# A nanobody interface on a peptidase A2 domain

The binder covered a surface of a peptidase A2 domain-containing protein from Bacillota that comprised a tyrosine-bearing strand, a loop with acidic and small residues, and a hydrophobic patch.

Target sequence: MKIEYREGLLFTSVDLVYQGRRKKINNIVIDTGASETIISSDIVEDLDIFADPNDKIVSYYGVGGSIHNAFVKTIDEIKIGESKIKKAELDFGLIDINGEINGLLGLDILIDTEVIIDLKNMILKF

Starting nanobody: QWQLVESGGGLVQAGGSLRLSCTASGFIFIDLDMGWYRQTAGNEREWVAFIDKDGKPTYADSVKGRFTISRDNAKNTVYLQMNSLKPEDTAVYYCAARHLTSFLGVPVWKQYWGQGTPVTVSS

Modelled complex:
Amino acid sequence: MKIEYREGLLFTSVDLVYQGRRKKINNIVIDTGASETIISSDIVEDLDIFADPNDKIVSYYGVGGSIHNAFVKTIDEIKIGESKIKKAELDFGLIDINGEINGLLGLDILIDTEVIIDLKNMILKF
Amino acid sequence: QWQLVESGGGLVQAGGSLRLSCTASGFIFIDLDMGWYRQTAGNEREWVAFIDKDGKPTYADSVKGRFTISRDNAKNTVYLQMNSLKPEDTAVYYCAARHLTSFLGVPVWKQYWGQGTPVTVSS
């Protein structure tokens, strides 16, 4: 599976499945420094993924005290290449902000897929 | 799947005591800082007390000397002992857990919220 190295970041794509709806999400950054995966809530509305009053909530506090809230959903499937994780719990929120990043793929998903990040060949191996 | 489950809230008369508990599951608890916040209708959540992963407590000025935060790492549980309660302490109390992470090399705190437990202090 191909990695795009651009603007100092490693980009890939994921497929999400929610309640029978499927979407490929591009411009996902591979971020081994992130403990958990967050997806832009703007890009998943056509999957009927919206905040609900009963959702679990997390907050992210940046340097300088900025706050970004995210809601948590259990997604039927997240697929990276041929690797699938069923019933994945993911954060959905506003990712700051020039609009070119649709999510950060964190260790929660990367470890569970058992992926090898091959920076020599710019690919994900499973 | 992570959870924070609060208990111990209820109705109490002024001058009384309550002990709140929060059990965390789906975490590496010894890596978490734990805390309590409270919220009244129409207001932002207010920090009440915090206990870091090393067991060092801190308190908001409004509760210092009356409230005690503690943790039991074997039970994945944080406690808030609330003594000498006042009507002003009436709120929904939220357990919070946090750890440091990073996004694109920038350090951030990720904070997880419980669902809250209501506390009412009557005159």

All structures and binding effects came from computation, and none was measured. Numbering is sequential along each chain and follows no antibody scheme.

Binder Trp109, Gln111 and Trp113 paired backbone to backbone with target Tyr61, Ser59 and Ile57, while binder residues 101–104 met the loop and patch. Every mutation lay in the third complementarity-determining region, CDR3. Each candidate derived from the best design so far, and only improvements were kept.

## The acidic loop

Thr101Ser probably made no real difference to predicted affinity. Hydrogen bonds to target Gly33 and Ser35 gave way to one with Glu36, while binder Tyr112 lost its own bond to that glutamate.

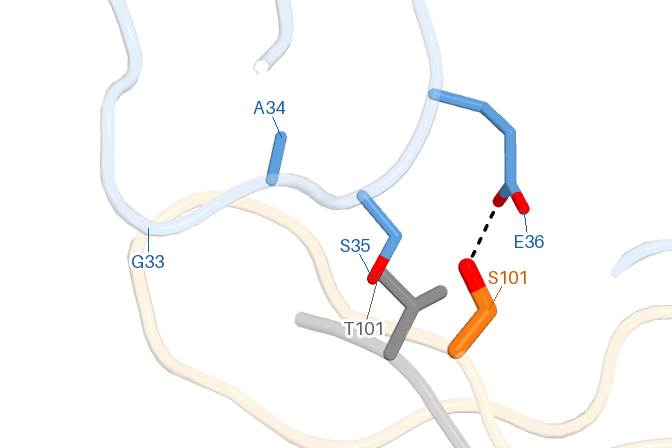
Thr101Ser, with the old side chain gray, the new one orange, and target Gly33, Ser35 and Glu36 blue. Here and below, any dashes link polar atoms that lie close in one sampled model; a bond that most other predictions lack is treated as absent in the text.

Modelling placed Tyr112His about level with the starting design. Histidine still touched target Val58 but gave up tyrosine's contacts with Glu36, suggesting that these contributed little.

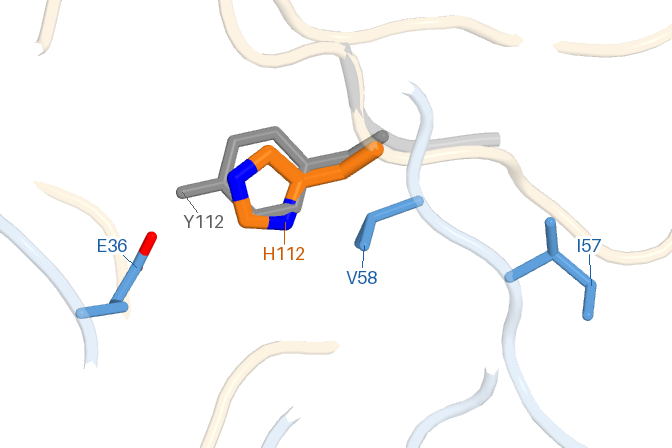
Tyr112His beside target Glu36, Ile57 and Val58.

The Ser102Gln candidate roughly kept the predicted strength of the starting design. Glutamine rested against target Gly33 without serine's hydrogen bonds to it, which therefore seemed dispensable.

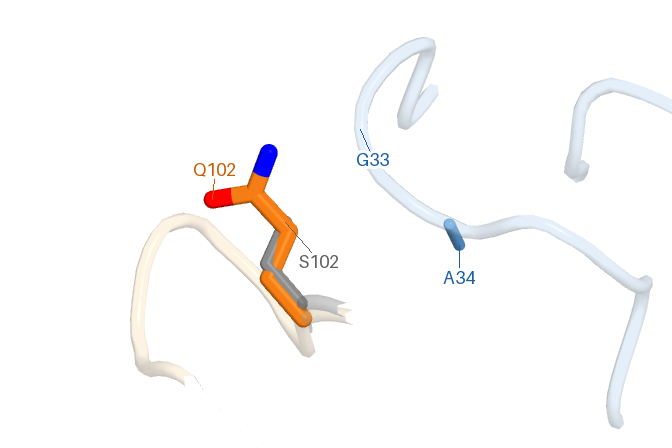
Ser102Gln with target Gly33 and Ala34.

## The hydrophobic patch and adjoining strand

Phe103Met gave a probable gain in predicted affinity and was carried forward. Methionine retained contact with target Tyr60 and Leu104 but not Ile38. A flexible chain may have fitted better than a rigid ring, although the contacts alone did not explain the gain.

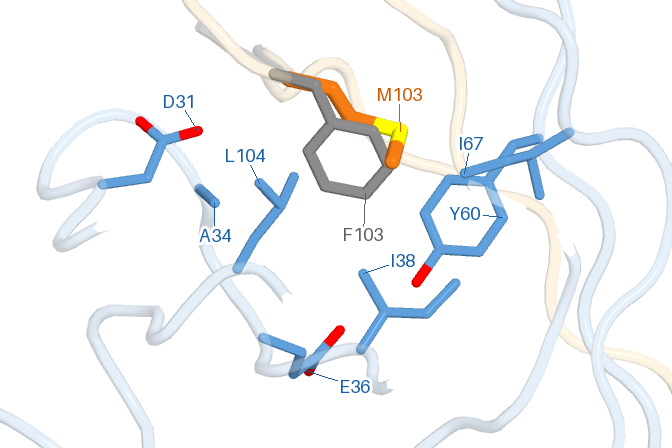
Phe103Met among target Ile38, Tyr60 and Leu104.

Leu104Phe with Trp109Phe was computed to fall below the best design so far. Binder Phe104 kept leucine's contacts and also reached target Ile95 and Ile101, while Phe109 preserved the interactions with target Tyr61. Broader contact thus brought no benefit, and neither mutation could be blamed individually.

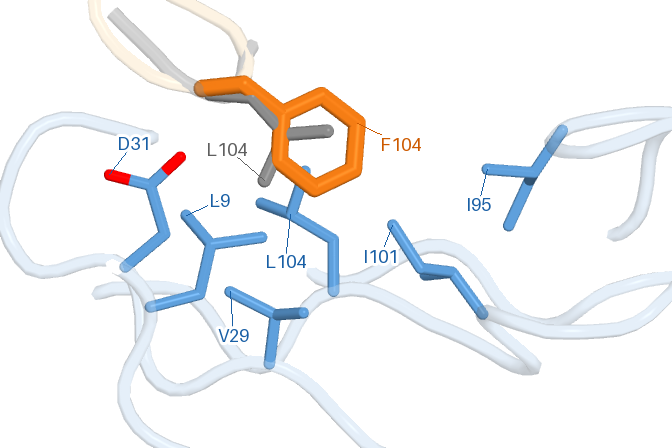
Binder Leu104Phe with target Val29, Ile95, Ile101 and Leu104.

With Lys110Asn, the modelled interaction lost much of its strength, and the binder could not be placed reliably. Lysine had formed salt bridges with target Glu36 and Asp91, lain against Val58 and Tyr60, and hydrogen-bonded to Tyr60. Short, neutral asparagine presumably lacked both the reach and the charge for this role.

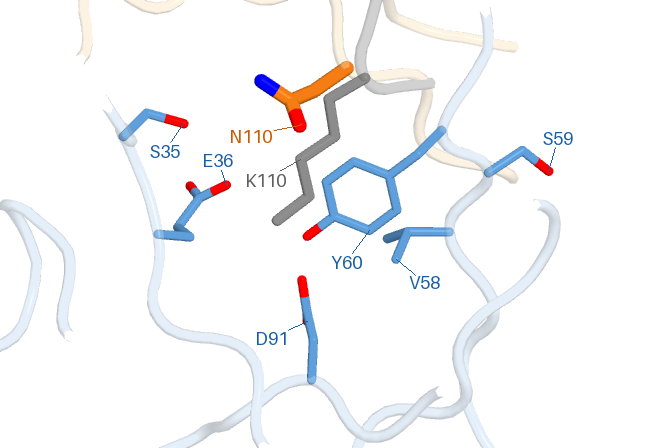
Lys110Asn laid onto the earlier pose, near target Glu36, Tyr60 and Asp91.

## The loop and neighbouring carboxylates

Thr101Ser, now tested alongside Met103, gave a probable loss in predicted affinity. Serine again exchanged bonds to target Gly33 and Ser35 for one to Glu36. Binder Ser102 shifted its bonding from target Gly33 to Ser35, and binder Leu104 lost target Val29, as it had in the earlier serine candidate. The effect of this mutation apparently depended on its neighbours.

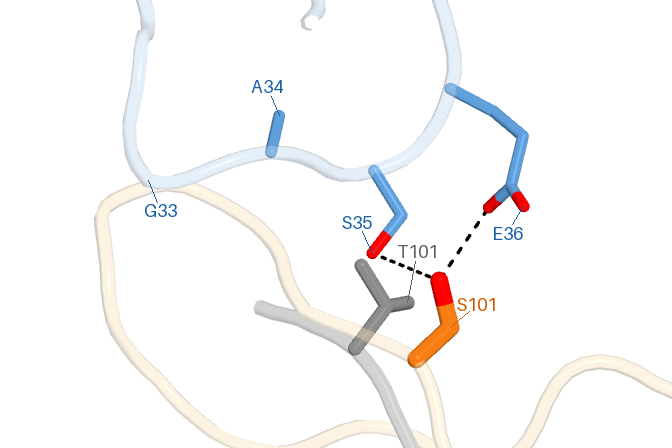
Thr101Ser beside target Gly33, Ser35 and Glu36.

Predictions put Val108Met with Lys110Phe far below the best design so far, with no dependable binding geometry. Valine had touched target Tyr61. Removing lysine's charge from beside target Glu36 and Asp91 was a plausible cause, although the two mutations were not separated.

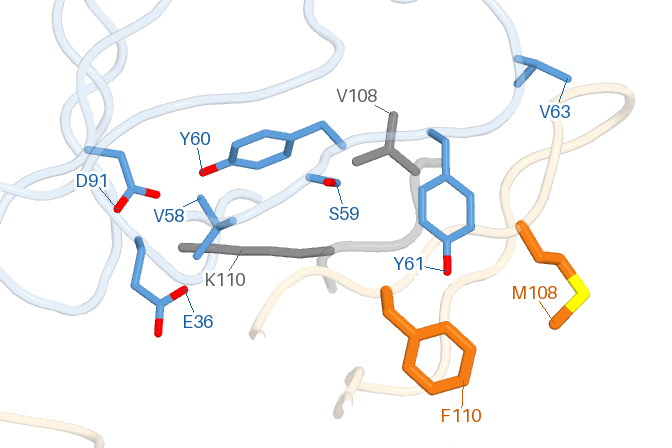
Val108Met and Lys110Phe laid onto the earlier pose, with target Glu36, Tyr61 and Asp91.

The candidate carrying His99Arg and Leu100Pro gained predicted strength, and both mutations were retained. Histidine had only grazed target Ser35 and Glu36, whereas the longer, positively charged arginine formed a salt bridge with Glu36. Neither residue at position 100 made lasting target contact, though proline may have stiffened CDR3. The share owed to each mutation remained unknown.

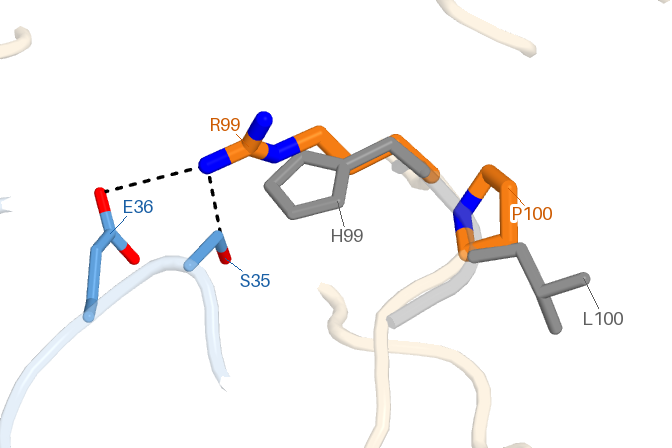
His99Arg and Leu100Pro near target Ser35 and Glu36.

Ser102His probably left predicted affinity much as it was. Serine only brushed the target loop in this background, while histidine lay against Gly33 and shared a backbone hydrogen bond with it. As with glutamine, bonding at this position appeared to matter little.

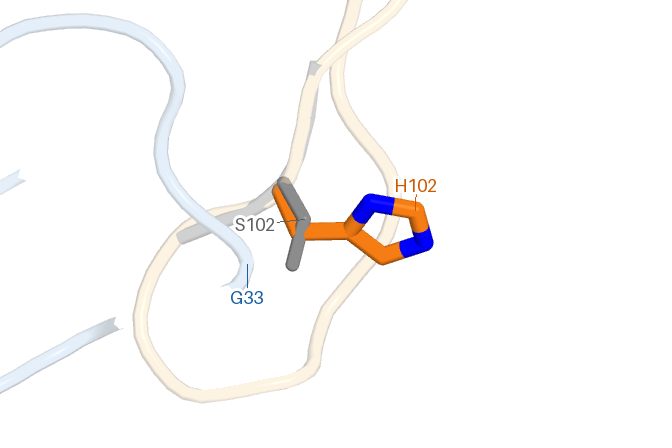
Ser102His beside target Gly33.

## Between the patch and the loop

The paired reversions Pro100Leu and Met103Phe were modelled far below the best design so far. Position 100 still had no stable partner, and phenylalanine added target Ala34 and Ile38 to methionine's contacts. The result agreed with the earlier preference for methionine, but losing proline may also have contributed.

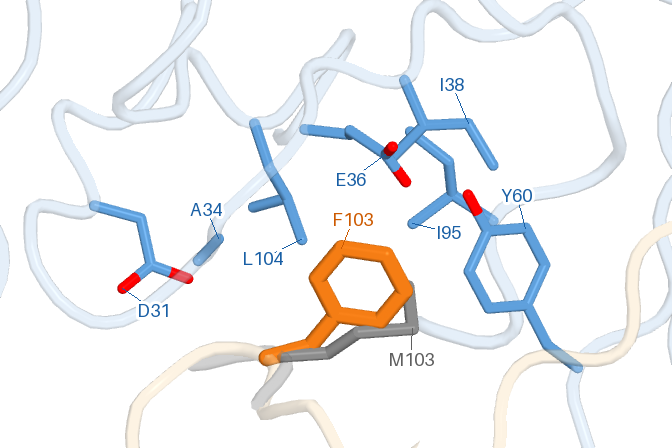
Met103Phe among target Ala34, Ile38, Tyr60 and Leu104.

Met103Val with Trp109Gln approximately preserved the predicted strength of the interaction. Valine touched target Leu104 but no longer Tyr60. Glutamine lost tryptophan's packing against target Tyr61 yet kept the backbone hydrogen bond, suggesting that strand pairing did not require a ring here.

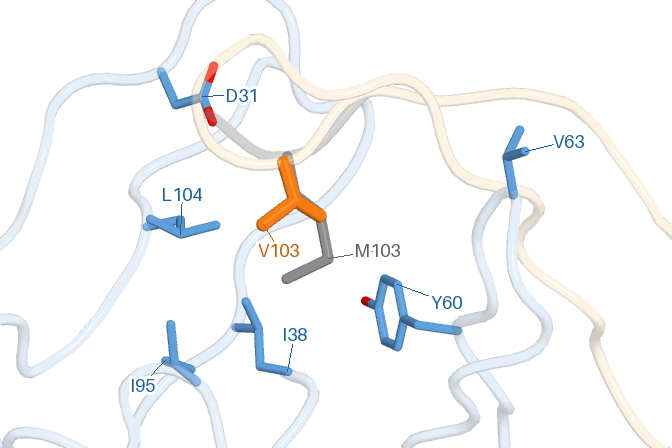
Met103Val with target Ile38, Tyr60 and Leu104.

Thr101Asp brought a likely gain in computed affinity and was adopted. Aspartate maintained the hydrogen bonds to the backbone and side chain of target Ser35 and additionally nestled against that residue. A carboxylate is a strong hydrogen-bond acceptor, which may explain why it suited this spot despite the acidic residues nearby.

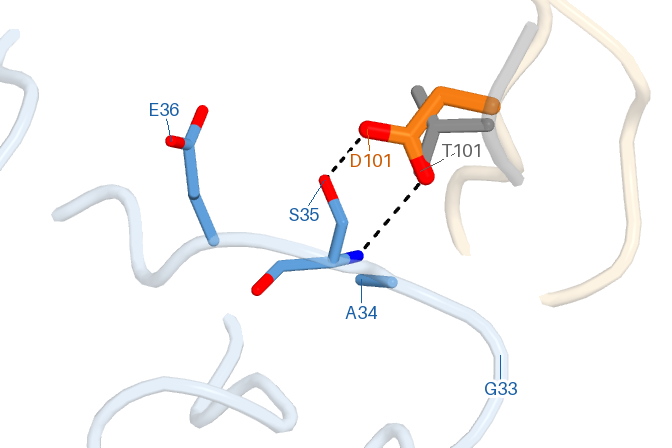
Thr101Asp beside target Gly33, Ser35 and Glu36.

Modelling placed binder Leu104Glu below the best design so far. Glutamate kept the backbone hydrogen bond to target Asp31 and contact with target Leu104, but lost Val29. Elsewhere, binder Lys110 lost its salt bridge to target Asp91, and contacts with the strand thinned. A charge in the hydrophobic patch, close to Asp31, was probably unfavourable.

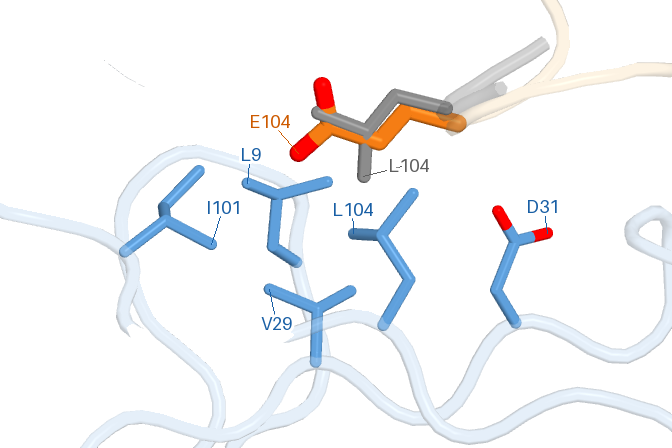
Binder Leu104Glu with target Val29, Asp31 and Leu104.

The Ser102Thr interaction was predicted to be about as strong as that of the best design so far. Both residues leaned on target Gly33, and the added methyl group found no new partner.

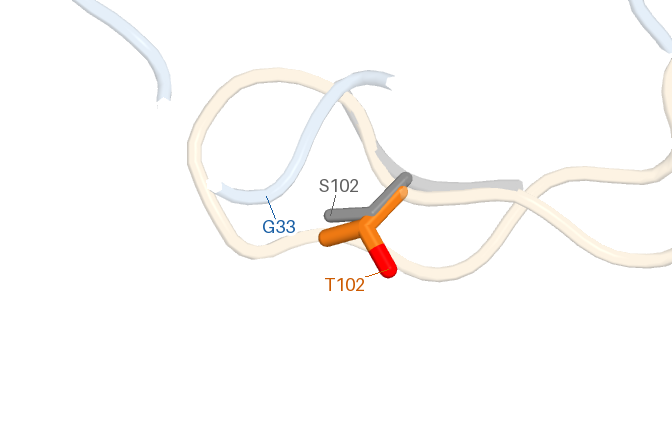
Ser102Thr next to target Gly33.

Met103Ile probably made little difference to computed affinity. Isoleucine touched target Tyr60 and Leu104 as methionine had, consistent with a site that accepted several nonaromatic hydrophobic side chains.

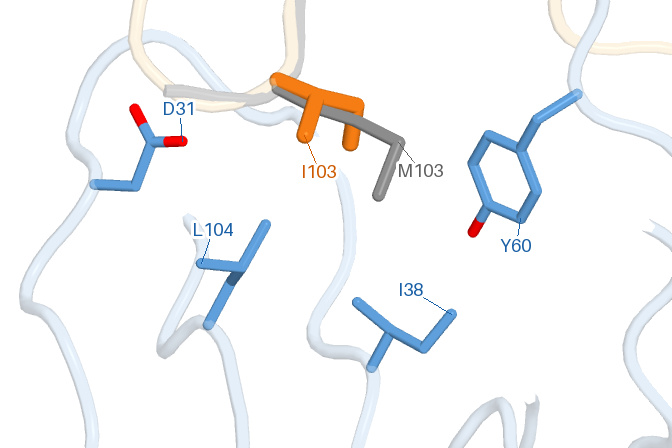
Met103Ile among target Ile38, Tyr60 and Leu104.

## The carboxylate pair and the rim of the patch

Lys110Trp was predicted to lie far below the best design so far and yielded no trustworthy bound arrangement. The bulky, neutral indole could not replace lysine's salt bridges to target Glu36 and Asp91. Like the asparagine and phenylalanine candidates, it pointed to a need for a slender, positive side chain.

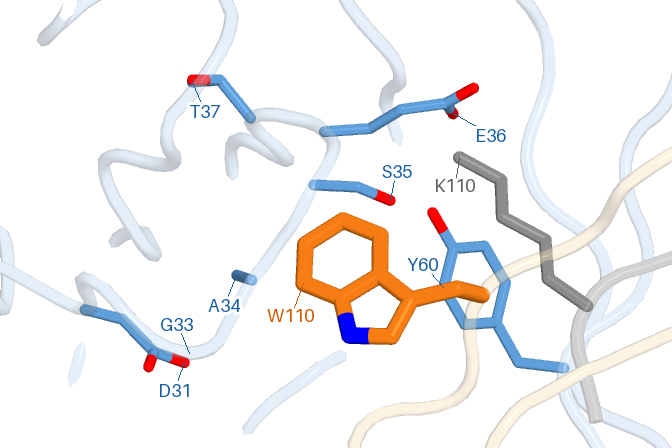
Lys110Trp with target Asp31, Glu36 and Tyr60.

With Arg99Tyr and Leu104Asp, the modelled interaction weakened greatly. Arginine, by then hydrogen-bonded to target Ser35, gave way to a tyrosine without a persistent partner. Binder Asp104 left the hydrophobic patch for target Ser35, and the salt bridge from binder Lys110 to target Asp91 disappeared. This resembled the glutamate result, although either mutation could have contributed.

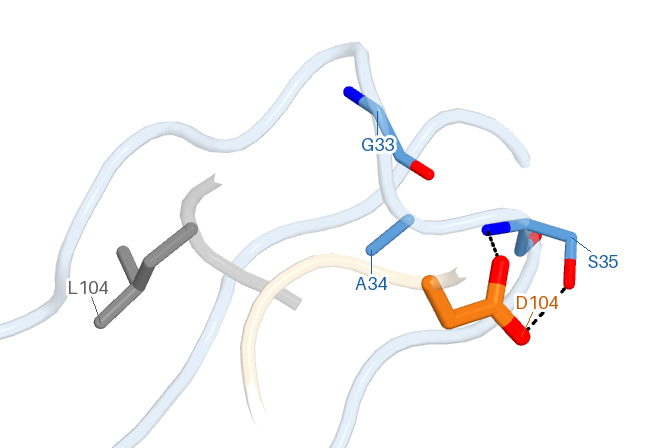
Binder Leu104Asp near target Gly33, Ala34 and Ser35, with the old binder laid onto the new pose.

## The complete interface

The best design overall carried His99Arg, Leu100Pro, Thr101Asp and Phe103Met. It was predicted to bind far better than the starting nanobody, and its interface was modelled with confidence.

Final sequence: QWQLVESGGGLVQAGGSLRLSCTASGFIFIDLDMGWYRQTAGNEREWVAFIDKDGKPTYADSVKGRFTISRDNAKNTVYLQMNSLKPEDTAVYYCAARRPDSMLGVPVWKQYWGQGTPVTVSS

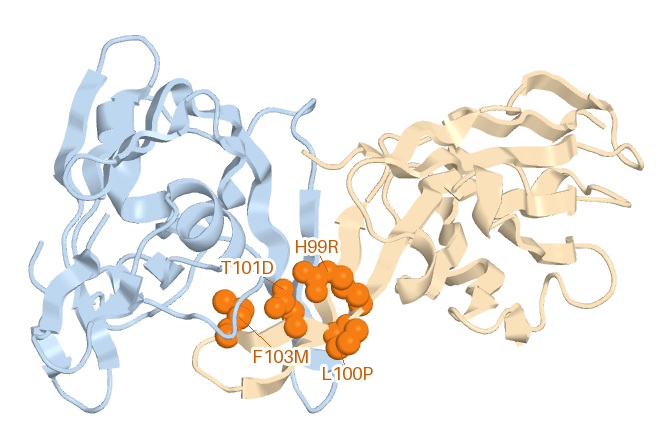
The final complex, with the target pale blue, the binder pale orange and the mutated side chains as orange spheres.

The predictions favoured a binder that paired its backbone with the target strand through positions 109, 111 and 113 and held Lys110 between target Glu36 and Asp91. At the hydrophobic patch, they preferred methionine or isoleucine at binder position 103 and leucine at 104. Beside target Ser35, they favoured binder Asp101, together with Arg99 and Pro100, which were gained as a pair. Binder positions 102 and 112 tolerated the substitutions tried. The predictions argued against replacing Lys110 with a neutral residue, placing an acid at binder position 104, or using phenylalanine in the patch merely to widen contact.